User: The target is a Holliday junction resolvase: MFSNKKGYRVERKIRLMLSESGWHVIRSGGSLGEYDLIAFKRKKCVFFQVKSTSKKSLYYYGYSKPSFFGFPFLLVVDFGYGNIRILKPKKRVRSTEGEKFKEYLRKNT
The starting minibinder is: GKKVFERLRKIAKEMIKAVAKDVKNPKLRKEFLRRAGKHLDKFVRESKKAGFKTEATKKAFKNFLDDLAAVIEEIMELDRKA

The predicted pose of the binder on its target:
């Protein structure tokens, strides 16, 4: 998986937010693969790809199916300034699309 | 496919490791690893019995998640009280 200092910091932030919400979180194990994180708890498992951008839109060309091994696959995009969005993967993600990540976490605690 | 199985098996092992790190009491951590290990073995057996067919392997993995979650809930409750 590509990892630069900014991308690593964003991924770590998302991982900590998930952990604080009661999820057990695993980082991708060295695969240049479809996901960055797995979060799980009783009967739930969700695969996440984490992205960040300073722009109003993110163009995403990665794994595009809404599921992975029969579990949800979701894109988490940090647009900066506390604006973190989560949604099913799509090619263009605007900073106003999807659900706010904190609301997602509250609903799934 | 066997590739799906190997990826899910690796994920299952990492799940067990991640939870074990959160168990504070050493005796409870050892017990967690023992019970979780048995559930991992069951996942492997079910997948192998089904010839590593993708859908059967996914089902076995879902069963593993249920089994693992039950162990986590029991062990973490005891770890909090210890």
């Amino acid at each position: 998986m590509f990892s630069n200092k900014k991308g690593y910091r964003v991924e770590r932030k998302i991982r900590l937010m998930l952990s604080e919400s009661g999820w057990h979180v695993i980082r991708s194990g060295g695969s240049l693969g479809e996901y960055d994180l797995i979060a799980f708890k009783r009967k739930k498992c969700v695969f996440f790809q984490v992205k960040s951008t300073s722009k109003k839109s993110l163009y995403y060309y990665g794994y595009s199916k809404p599921s992975f091994f029969g579990f949800p696959f979701l894109l988490v995009v940090d647009f900066g300034y506390g604006n973190i969005r989560i949604l099913k993967p799509k090619k263009r993600v605007r900073s106003t699309e999807g659900e706010k990540f904190k609301e997602y976490l509250r609903k799934n605690t | 496919g066997k590739k799906v199985f190997e990826r899910l098996r690796k994920i299952a092992k990492e799940m067990i490791k991640a939870v074990a790190k959160d168990v504070k009491n050493p005796k409870l951590r050892k017990e967690f690893l023992r019970r979780a290990g048995k559930h991992l073995d069951k996942f492997v057996r079910e997948s192998k019995k089904a010839g590593f067919k993708t859908e059967a392997t996914k089902k076995a993995f879902k069963n593993f998640l249920d089994d693992l979650a039950a162990v986590i809930e029991e062990i973490m409750e005891l770890d909090r009280k210890a």
Where do they meet?

Expert: Binder helices 1 and 3 cover a hydrophobic patch on the target's strands, including I26, I38, F40 and F47. Flanking target loops supply the aromatic F69 and F71 and the charged E34, R42 and K43. All structures and binding effects here are computed, not measured.

User: What does L65M in helix 3 do?

Expert: Predicted binding is stronger, so this becomes the baseline. Leucine only grazes target C45, whereas methionine packs against F40, F47 and F71, probably because its flexible, unbranched chain reaches further among the rings. The pose shifts too: helix 1 trades several contacts, and binder D22 gains a hydrogen bond to target H24.

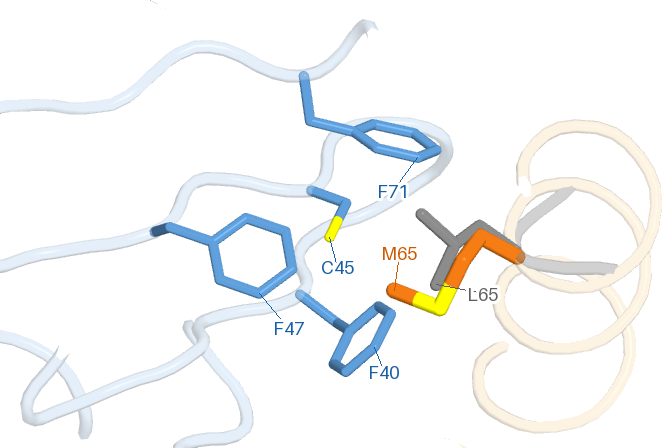
L65M by target F40, F47 and F71, with the old binder overlaid on the new pose; old side chains are gray, new ones orange and target residues blue. The close-ups each come from a single predicted structure, whose polar contacts are dashed; only those that persist from model to model count as bonds in the text.

User: And E73A, further along that helix?

Expert: The prediction is essentially unchanged, and the baseline stays. Glutamate rests against target R42, while alanine makes no lasting contact, so that interaction appears dispensable.

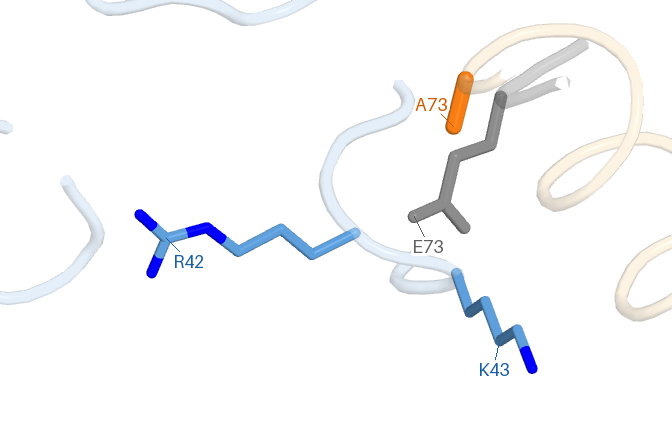
E73A near target R42 and K43.

User: What about V4F/I72M/E73W?

Expert: It underperforms in silico. Binder F4 settles on target F69, which valine only skims, and M72 keeps isoleucine's partners, H24 and F40. W73 largely loses touch with R42, but alanine does so harmlessly, so the contacts leave the loss unexplained.

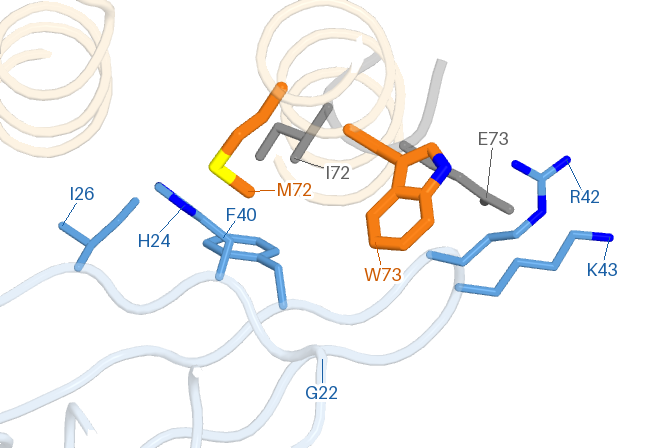
I72M/E73W near target H24, F40 and R42.

User: How does L8F in helix 1 fare?

Expert: It gives a predicted loss. Both side chains lie against target F69, but with phenylalanine, binder K58 loses its own contact there. The rigid ring may crowd a spot that both helices share.

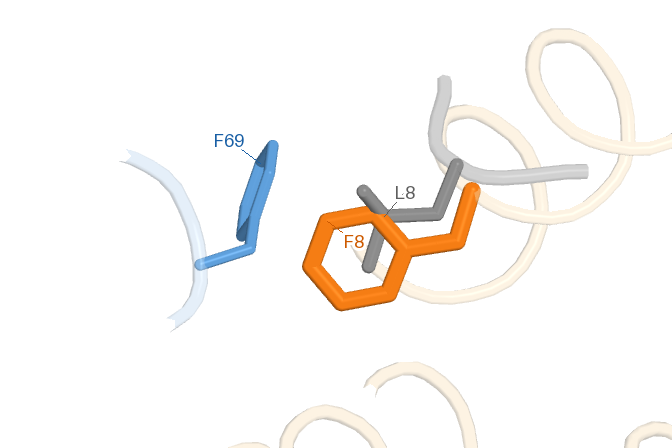
L8F beside target F69.

User: What happens with A18S/K58H/F61K?

Expert: It falls far behind in the prediction, with no reliable pose. In the baseline, binder A18 touches target I26, and K58 and F61 lie against F69. Swapping an aromatic ring for a charge there is a plausible cause, though the mutations can't be separated.

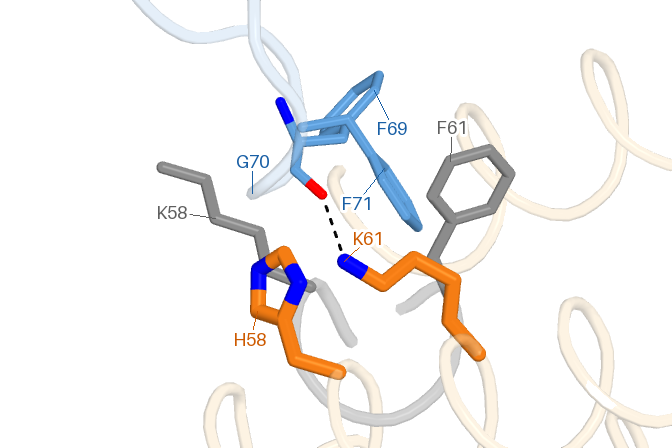
F61K/K58H near target F69, G70 and F71.

User: And L8V/M15W/I72N?

Expert: Predicted binding is much weaker, and the binder cannot be placed with confidence. The original residues all make hydrophobic contacts: L8 with target F69, M15 with I26, I38 and F40, and I72 with H24 and F40. Shortening the first, enlarging the second or making the third polar could each spoil the fit.

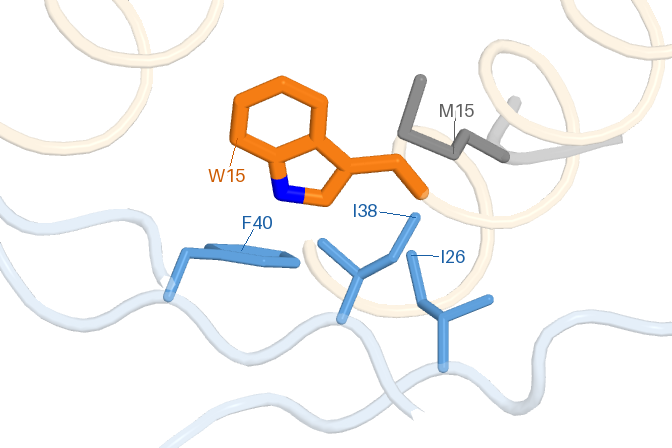
M15W by target I26, I38 and F40.

User: What does V4T do?

Expert: It scores level with the baseline and isn't kept. Valine and the similarly shaped threonine both just brush target F69, suggesting a peripheral position that tolerates a hydroxyl.

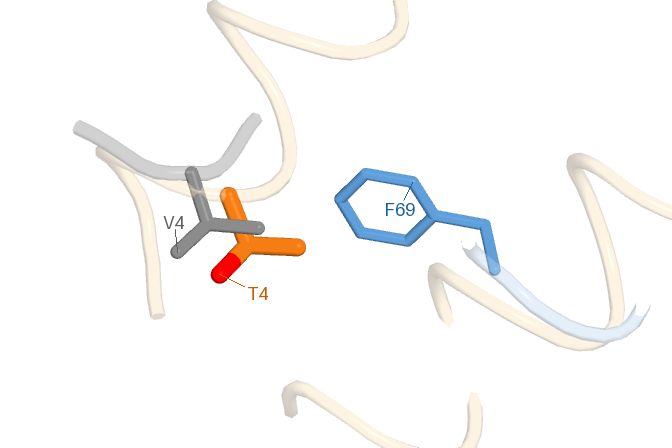
V4T near target F69.

User: How about K58W/F61W/K62R?

Expert: This is a large predicted loss, without a dependable pose. Binder K58 and F61 normally meet target F69, and K62 lies along G70 and F71. Two tryptophans may be too bulky for this loop, though the arginine could also contribute.

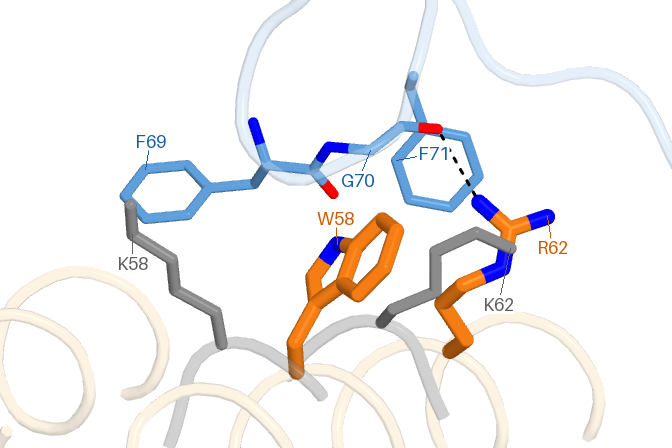
K62R/K58W near target F69, G70 and F71.

User: What comes of M15A in helix 1?

Expert: It scores far above the baseline and replaces it. Methionine contacts target I26, I38 and F40, while alanine barely reaches I26. Binder V19 also loses I26, but M65 now reaches I38. A small residue at 15 probably leaves room for M65 to seat against the strands, which would also fit the poor result of the design containing W15.

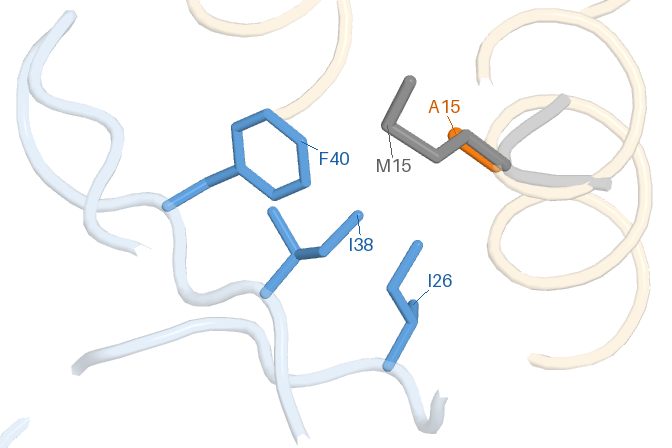
M15A by target I26, I38 and F40.

User: And K58F/F61M/E73D?

Expert: It scores far below the new baseline. F58 retains the contact with target F69, and D73 only grazes R42, much as glutamate now does. M61, however, loses phenylalanine's hold on F69 and F71, and binder I11 moves from target F68 to L32. The missing ring is the likeliest cause, though it isn't tested alone.

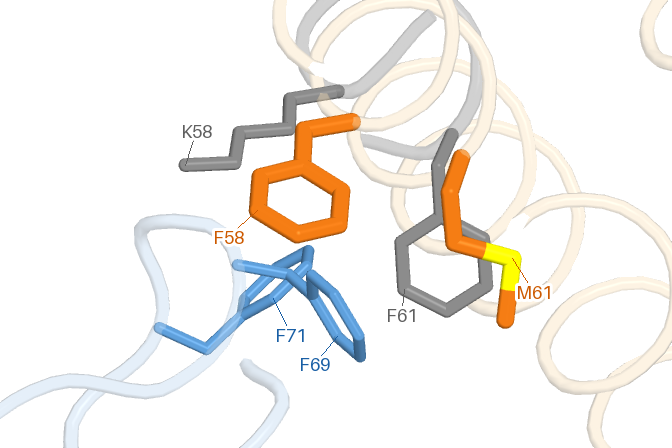
F61M/K58F near target F69 and F71.

User: What does the binder's L68R do?

Expert: Predicted binding is far weaker. Leucine lightly touches target F40, whereas arginine hydrogen-bonds to the backbone of R42. The pose shifts, with binder I11 changing partners, A18 leaving target I26 and M65 leaving I38. The new bond apparently can't offset putting a long, charged chain beside the hydrophobic patch.

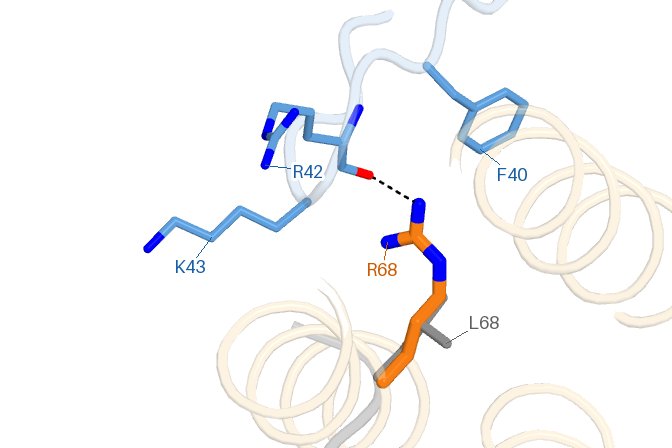
L68R near target F40, R42 and K43, with the old binder overlaid on the new pose.

User: What about R7F/E14I/M65Q?

Expert: It underperforms heavily in silico, and no trustworthy pose emerges. The mutations remove binder R7's salt bridge to target E34, alter E14, which only skims G29, and put a polar amide where M65 sits among I38, F40, F47 and F71. Either the lost charge pair or the amide could be costly.

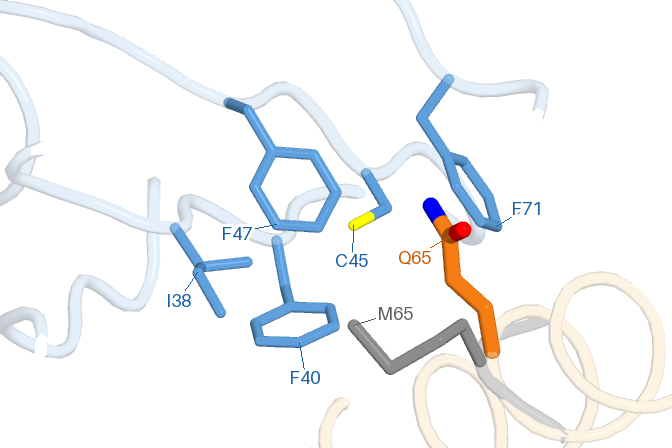
M65Q among target I38, F40, F47 and F71, with the variant overlaid on the earlier pose.

User: How does R7K/D66T/A69S fare?

Expert: It comes out ahead in the prediction and becomes the baseline. K7 preserves the salt bridge to target E34 and adds packing on L32 and F69, while binder I11 also gains L32. Aspartate at 66 only grazes target F71, whereas threonine rests on K43. Binder S69 keeps alanine's contacts with F40 and K43, and adds hydrogen bonds to the backbone of R42 and K44. Any of these could contribute.

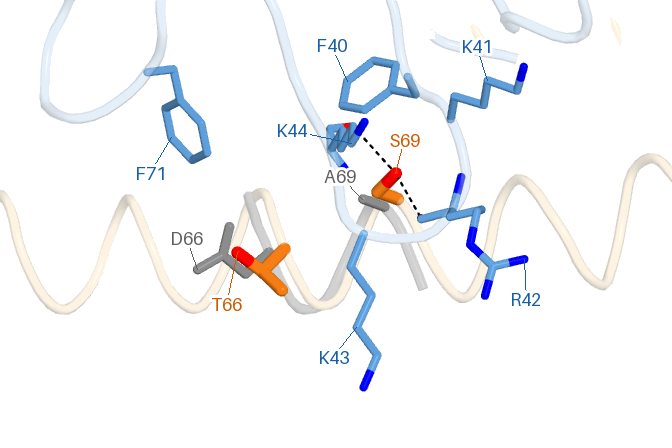
A69S/D66T near target F40, R42, K43 and K44.

User: And A18K/P26A/E74D?

Expert: Predicted binding holds steady, so the baseline stands. K18 touches target I26 as alanine does, presumably through its hydrocarbon stem. Binder positions 26, in helix 2, and 74 make no stable target contact before or after. Binder E14 gains a hydrogen bond to the backbone of target G29, without net benefit.

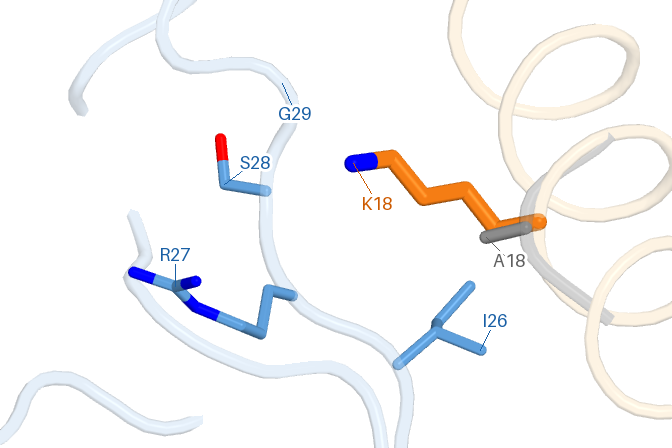
A18K near target I26 and G29.

User: What happens with K7V/L8M/D22H?

Expert: The result is a predicted loss. V7 still packs on target L32 and F69 but cannot form a salt bridge with E34, and H22 loses aspartate's hydrogen bond and packing with H24. M8 stays on F69. Elsewhere, binder I11 and V19 gain contacts, while K58 and M65 lose some. The missing polar pairs may explain the drop, but neither is isolated.

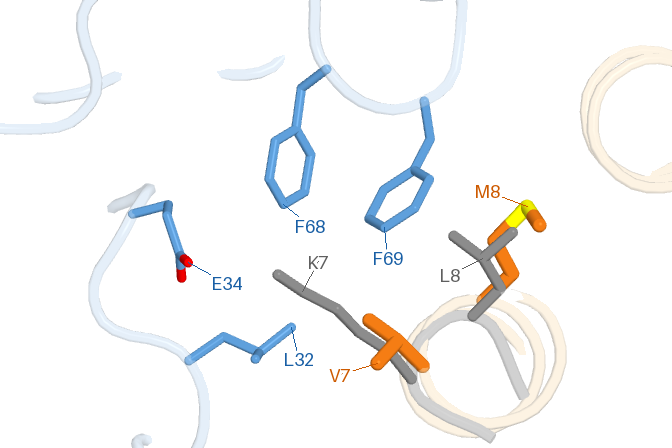
K7V/L8M near target L32, E34 and F69.

User: What does T57V in helix 3 do?

Expert: It makes no real difference to the prediction and isn't kept. Neither residue has a steady contact with the target.

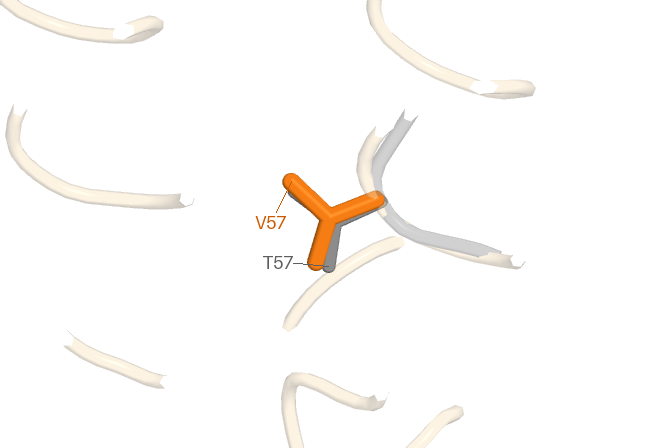
T57V, with no target residue close enough to draw.

User: Which design is best overall, and what does this target want?

Expert: The best carries R7K/M15A/L65M/D66T/A69S and far outperforms the start in silico, with a confidently modelled interface: GKKVFEKLRKIAKEAIKAVAKDVKNPKLRKEFLRRAGKHLDKFVRESKKAGFKTEATKKAFKNFMTDLSAVIEEIMELDRKA

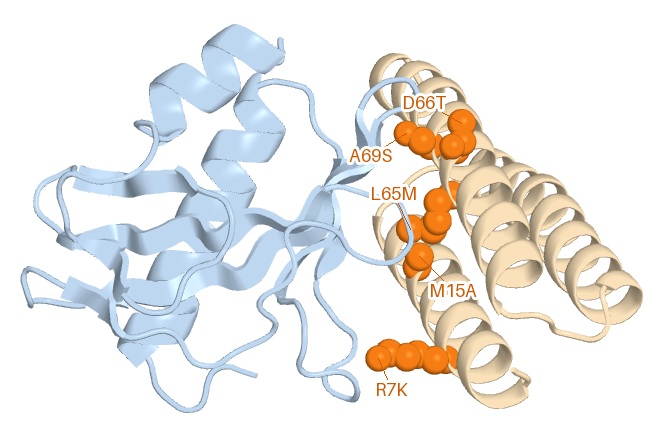
The final complex, with the target pale blue, the binder pale orange and mutated side chains as orange spheres.

The predictions favor a closely fitted hydrophobic center. The clearest evidence, from single mutations, supports a flexible methionine at binder position 65, against target I38, F40 and F71, and a small alanine at 15. Around them, binder L8 and F61 meet the aromatic loop at target F69 and F71, I11 meets L32 and F68, and L68 and I72 cover F40.

At the rim, they favor matched polar partners, though this evidence comes from combined mutations: binder K7 with target E34, D22 with H24, and a small hydroxyl at 69 for the R42 and K44 backbone, with T66 alongside. Binder positions 4, 57 and 73 tolerate the small substitutions tried alone.

They disfavor phenylalanine at binder position 8 and arginine at 68. More tentatively, avoid bulk at 15, replacing F61, and polar side chains at 65 or 72. Extra contacts alone do not ensure a predicted gain, and trimming a side chain can help its neighbors fit.